# Nanobody variants against a MazG nucleotide pyrophosphohydrolase domain

A lone lysine stands out among the glutamates and leucines of a mostly helical site on the target, a MazG nucleotide pyrophosphohydrolase domain-containing protein. The binder is a 118-residue nanobody.

Target sequence: MDDSAWATIAELNHWLTKDSELPPETQKILQILKITEEAGEVAEAVIGATGQNPRKGFSHSWADVEKELCDVIITSMVALTRLNPEAGAVFQRELRRVAERALGPS

Starting nanobody: EVQLLESGGGEVQPGGSLRLSCAASGFTISRYIMHWYRQAPGKQREWVSTILRRGFILYAESVKGRFTISRDNAKNTLYLQMSSLRAEDTAVYYCARELYLFPKVDVWGQGTLVTVKP

Residues are numbered sequentially along each chain, without an antibody numbering scheme. All structures and binding changes here are computed predictions, not laboratory measurements. Each design is compared with the template, the best design up to that point, and its mutations carry forward only if it becomes the new template.

## 1. L52H+P103Q

L52H+P103Q is predicted to impair binding severely. In the template, the binder's Leu52 rests against target Leu30, Leu33 and Glu37, and its Pro103 against target Thr17 and Gln27. Both replacements are more polar, which may disturb this packing, but the design cannot be placed reliably on the target.

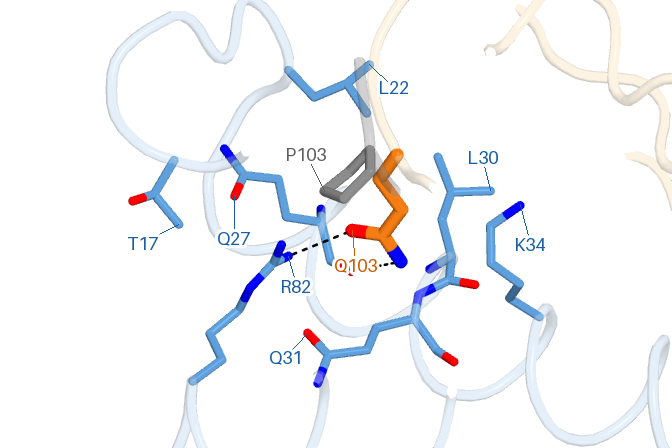
P103Q is shown with the old side chain in gray, the new in orange, and target residues including Thr17, Gln27 and Gln31 in blue. Only one of the repeated predictions is pictured each time, with dashes for its possible hydrogen bonds; the description keeps to bonds found in a majority of the models.

## 2. L58F+F102I

Together, L58F+F102I are predicted to impair binding greatly. The binder's Leu58 normally touches target Ile29, while its Phe102 lies among target Leu12, Asn13, Leu16 and Val78. Isoleucine may fill that largely hydrophobic patch poorly, though no dependable model of the complex emerges to separate the two mutations.

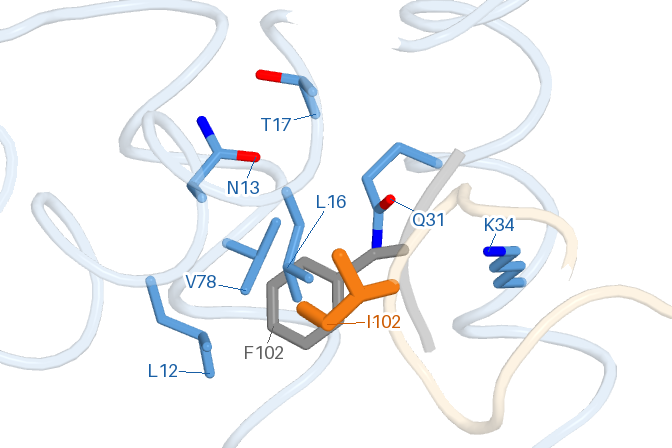
F102I appears with target Leu12, Asn13, Leu16 and Val78.

## 3. L101F+K104W

With L101F+K104W, predicted binding is essentially unchanged. The binder's Leu101 meets target Asp71 and Ile74, and its Lys104 meets target Leu16. Both aromatic replacements only graze the surface. Elsewhere, binder Tyr100 loses target Asp71 while binder Arg53 gains a salt bridge to target Glu41, possibly an even trade.

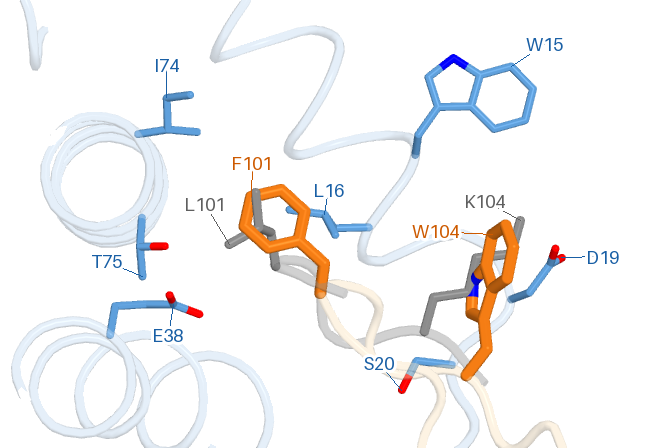
L101F+K104W is drawn with target Trp15, Leu16, Glu38, Ile74 and Thr75.

## 4. R54Y

R54Y is predicted to improve binding and enters the template. Like the arginine, this CDR2 tyrosine lies against target Glu37 and hydrogen-bonds to it through the backbone. It also covers target Gly40 and adds hydrogen bonds to Glu41. Glycine leaves a flat spot on a helix, which plausibly suits a ring.

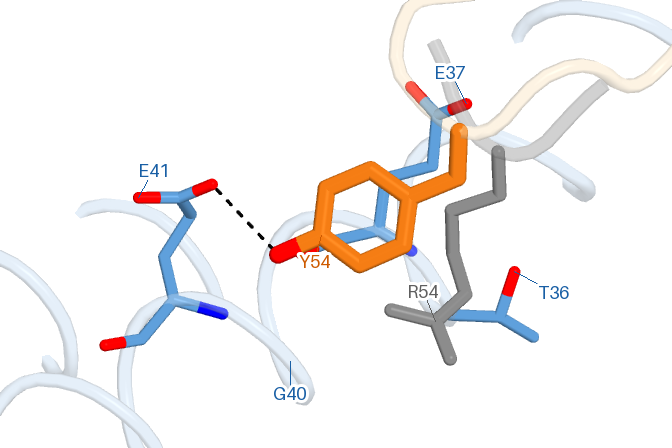
R54Y is seen beside target Glu37, Gly40 and Glu41.

## 5. R53Y+L101W

The pair R53Y+L101W is predicted to impair binding sharply. Binder residue 53 gives up salt bridges to target Glu37 and Glu38, although the tyrosine hydrogen-bonds to Glu41. Binder Trp101 still meets target Asp71 and Ile74 but lacks leucine's backbone hydrogen bond to Gln31. Lost charge, added bulk or both could be responsible.

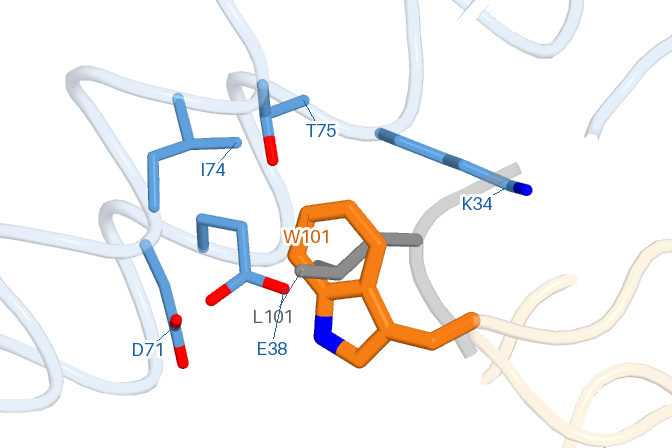
L101W is shown with target Glu38, Asp71, Ile74 and Thr75.

## 6. L52M

L52M leaves predicted binding about where it was. Methionine keeps the leucine's contacts with target Leu30, Leu33 and Glu37 and also reaches Lys34, while binder Leu99 slips off target Leu16. This helix face seems to accept either hydrophobic side chain.

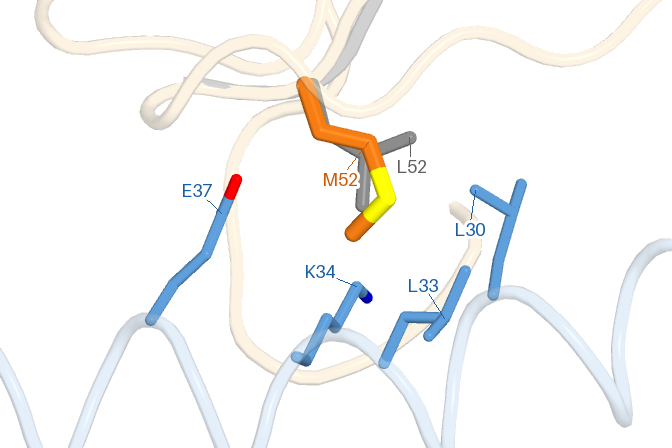
L52M appears with target Leu30, Leu33, Lys34 and Glu37.

## 7. Y54N+K104Y

Introducing Y54N+K104Y is predicted to impair binding. The binder's Asn54 holds on to target Glu37 but loses the tyrosine's contacts with Gly40 and Glu41. Binder Tyr104 touches target Leu16 just as lysine does, so the contacts point toward the smaller residue 54 without proving it responsible.

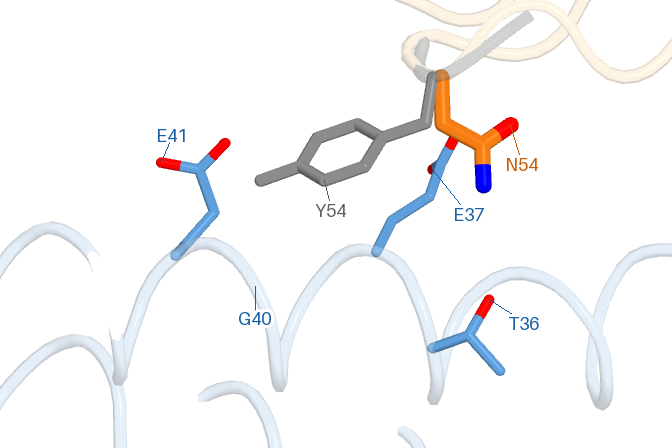
Y54N is drawn beside target Glu37, Gly40 and Glu41.

## 8. Y54K+E98W

Y54K+E98W is predicted to impair binding heavily. It removes both the ring over target Gly40 and the salt bridge from binder Glu98 to target Lys34. A bulky tryptophan might also distort CDR3, but the modelled complex is too uncertain to reveal new contacts.

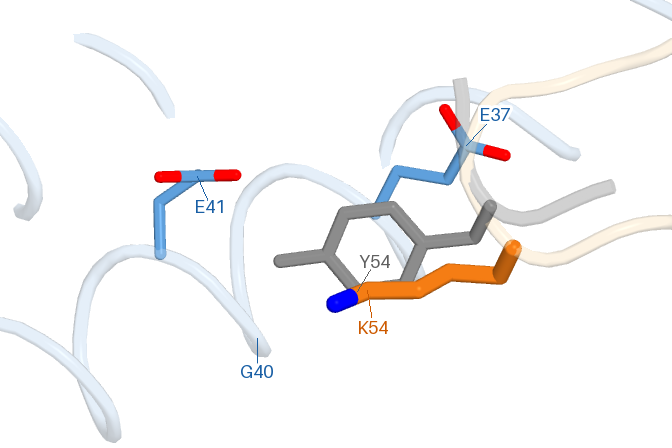
Y54K is shown near target Glu37, Gly40 and Glu41.

## 9. L101R+P103W

Two CDR3 mutations, L101R+P103W, are predicted to impair binding. Binder Arg101 loses leucine's contact with target Ile74 but forms salt bridges to Glu38, Glu68 and Asp71. Binder Trp103 leaves the proline's partners, target Thr17, Ser20 and Gln27, for Leu16, Leu30, Gln31 and Lys34. Losses elsewhere, including a hydrogen bond from binder Tyr54 to target Glu41, may outweigh these gains.

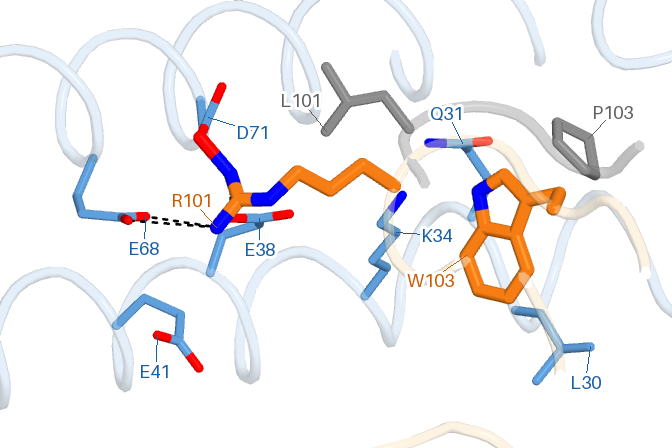
L101R+P103W appears with target Gln31, Lys34, Glu38, Glu68 and Asp71.

## 10. R53N

On its own, R53N is predicted to impair binding. Asparagine hydrogen-bonds to target Glu37 but cannot replace arginine's salt bridges to Glu37 and Glu38. This acidic stretch appears to favor a long, positively charged side chain over a short, neutral one.

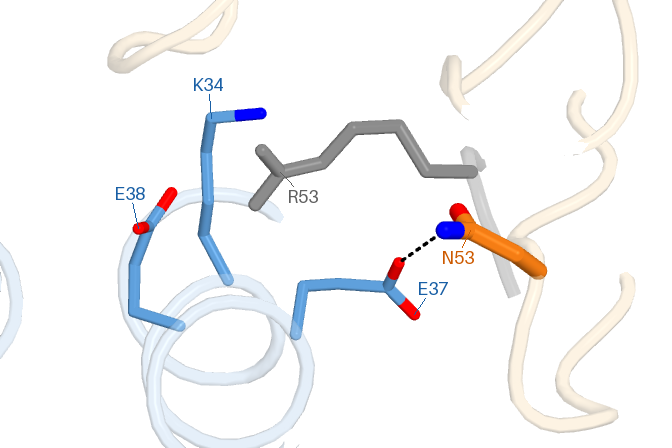
R53N is seen with target Lys34, Glu37 and Glu38.

## 11. F56W

For F56W, no appreciable change in binding is predicted. The binder's Phe56 only brushes target Thr36 and Glu37, and tryptophan merely skims Glu37. The larger ring seems to find little to rest on in this template.

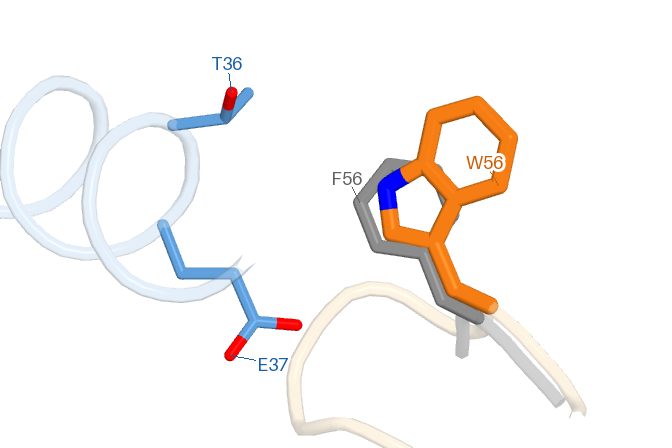
F56W is drawn with target Thr36 and Glu37.

## 12. L99Y+F102Y

The double mutation L99Y+F102Y is predicted to impair binding severely. Binder residue 99 loses target Leu16 and finds no stable partner. Binder Tyr102 leaves target Leu12, Asn13, Leu16 and Val78 for Trp15. The cost of burying a hydroxyl in a hydrophobic patch could explain the shift, though either mutation may contribute.

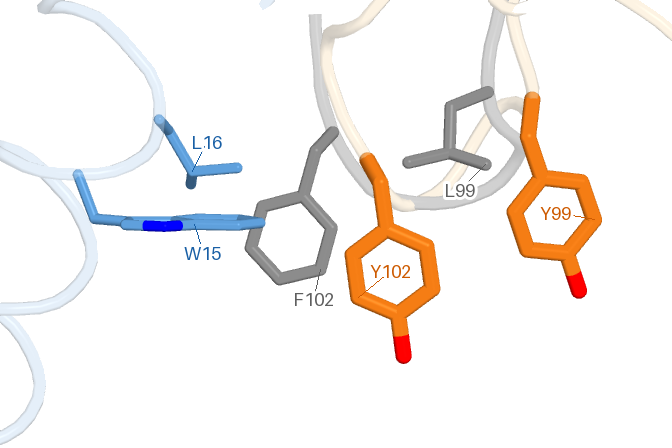
L99Y+F102Y is shown near target Trp15 and Leu16, with the old binder overlaid on the new pose.

## 13. I33D+L58F

I33D+L58F makes little difference to predicted binding. Binder Asp33 swaps isoleucine's packing against target Lys34 for a salt bridge, but sits near the like charge of Glu37. Binder Phe58 adds target Leu33 to its Ile29 and Leu30 contacts, while binder Leu52 loses some packing. Tolerance of L58F here suggests that F102I is the more damaging mutation in design 2.

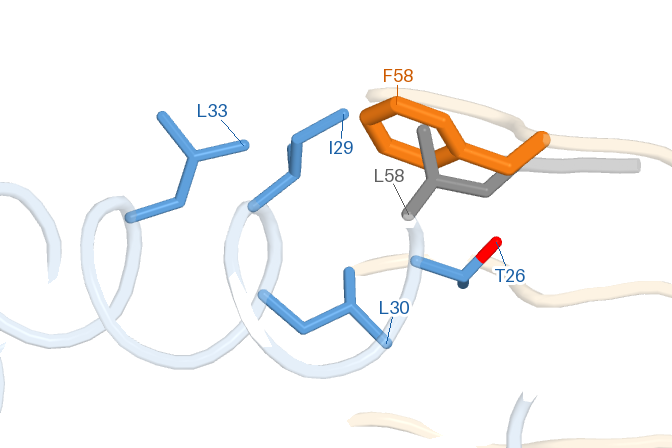
L58F appears with target Ile29, Leu30 and Leu33.

## 14. P103W

Alone, P103W is predicted to impair binding greatly. Tryptophan spreads over target Leu22, Leu30, Gln31 and Lys34, abandoning proline's contacts with Thr17 and Gln27 and its backbone hydrogen bond to Ser20. Compact, rigid proline may hold CDR3 in a shape that fits. The milder loss in design 9 hints that L101R partly compensates there.

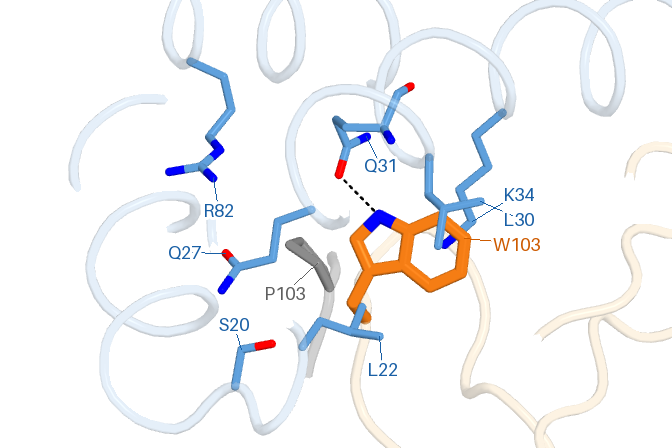
P103W is seen among target Leu22, Gln27, Leu30, Gln31 and Lys34.

## 15. I33T+F56W

Combining I33T+F56W is predicted to improve binding, and both join the template. Binder Thr33 only grazes target Lys34, where isoleucine packs, while binder Trp56 settles onto target Leu33, Thr36 and Glu37, a surface phenylalanine hardly engages. Since F56W alone is neutral in design 11, threonine either helps by itself or lets the larger ring seat.

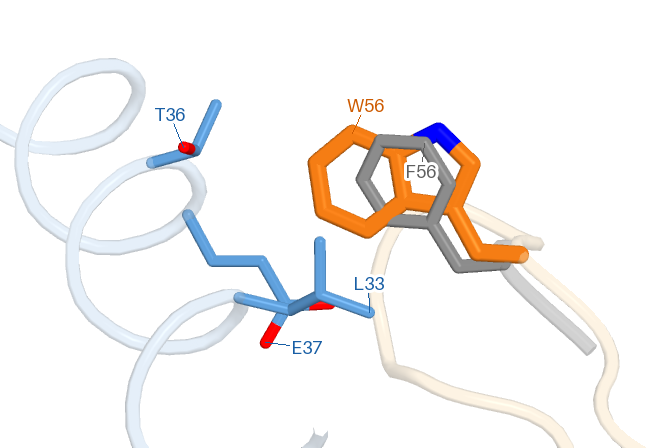
F56W is shown with target Leu33, Thr36 and Glu37.

## 16. Y54L

Y54L is predicted to leave binding much the same. Leucine keeps the packing and backbone hydrogen bond at target Glu37 but drops tyrosine's contacts with Gly40 and Glu41. Those contacts therefore look dispensable in this template, and a sizeable, largely nonpolar side chain may be what counts.

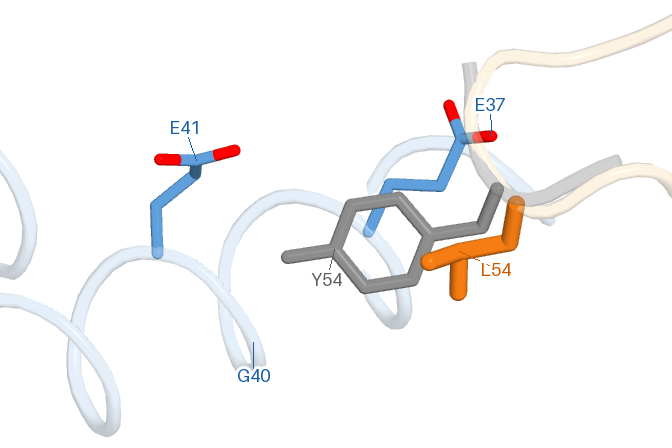
Y54L is drawn near target Glu37, Gly40 and Glu41.

## 17. L52M+E98D

L52M+E98D is predicted to improve binding and becomes the template. Binder Met52 adds target Lys34 to leucine's contacts, while the shorter binder Asp98 gives up glutamate's salt bridge to that lysine. Binder Arg53 gains a salt bridge to target Glu41. L52M is neutral on an earlier template, so the pair may allow a favorable resettling, but neither mutation can be credited alone.

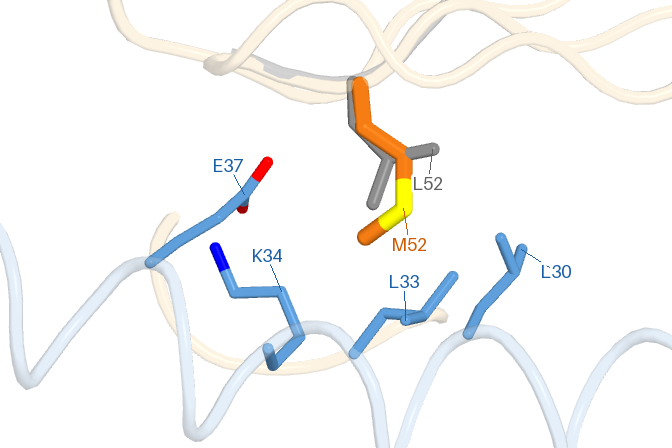
L52M is seen beside target Leu30, Leu33, Lys34 and Glu37.

## 18. R53L+L99E

The combination R53L+L99E is predicted to impair binding. Binder Leu53 stays on target Glu37 but forfeits the salt bridges to Glu38 and Glu41. Binder Glu99 scarcely reaches target Trp15, against which leucine packs. Both mutations make the binder more negative, probably a poor match for an acidic site.

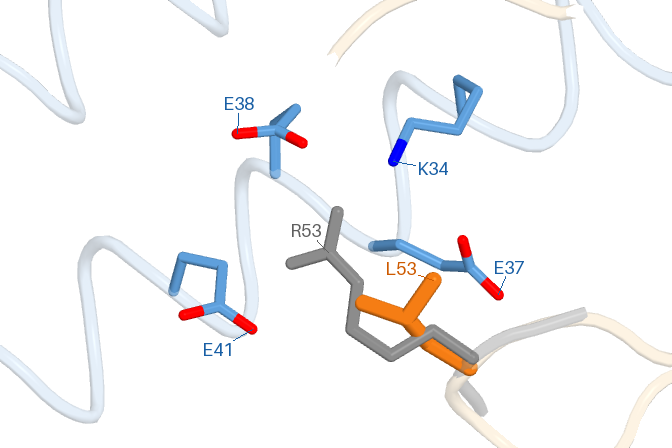
R53L appears with target Glu37, Glu38 and Glu41.

## 19. W56L+L101H

Jointly, W56L+L101H are predicted to impair binding. Binder Leu56 retains target Leu33 but loses Thr36 and Glu37. Binder His101 gains a hydrogen bond to target Glu38 and lets go of Thr75. Reduced packing at either position could account for the result.

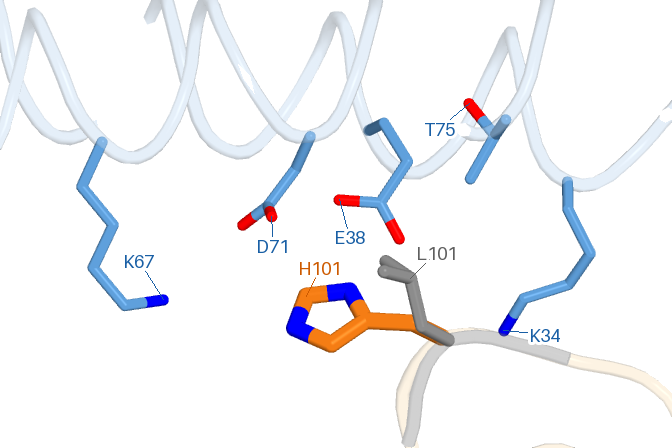
L101H is shown with target Glu38, Asp71 and Thr75.

## The best design

Design 17 ranks highest, with predicted binding far better than that of the starting nanobody. It carries I33T+L52M+R54Y+F56W+E98D.

Final sequence: EVQLLESGGGEVQPGGSLRLSCAASGFTISRYTMHWYRQAPGKQREWVSTIMRYGWILYAESVKGRFTISRDNAKNTLYLQMSSLRAEDTAVYYCARDLYLFPKVDVWGQGTLVTVKP

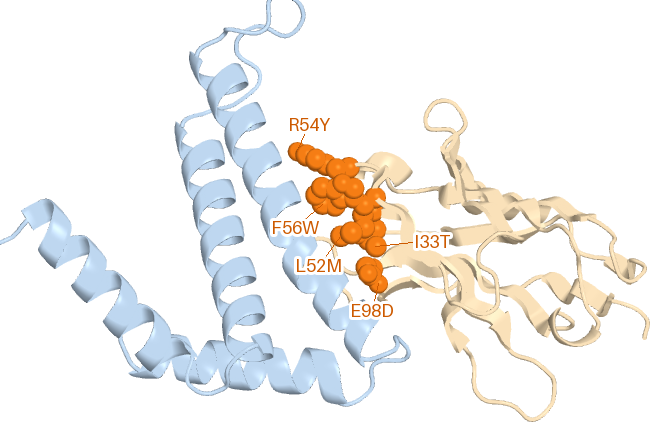
The whole final complex shows the target in pale blue and the binder in pale orange, with side chains that differ from the start as orange spheres.

## What this target wants from a binder

The predictions favor a CDR2 that matches the target helix as it runs from hydrophobic Leu30 to acidic Glu41. On the binder, that means methionine or leucine at 52, arginine at 53 to pair with the glutamates, and tyrosine or leucine at 54. Tryptophan at 56 is favored alongside threonine at 33, as is aspartate at 98 alongside methionine at 52.

In CDR3, they favor Phe102 against target Leu12, Leu16 and Ile74, and binder Pro103 against target Gln27, Leu30 and Gln31. The binder's Leu99 and Leu101 add packing, and its framework residues Tyr37, Arg45, Trp47 and Trp108, never varied here, cover the target loop from Glu21 to Pro23.

The clearest mutations to avoid are those that remove the charge at binder position 53 or put tryptophan at 103. Replacing binder Phe102 also looks risky, although that evidence comes only from paired mutations.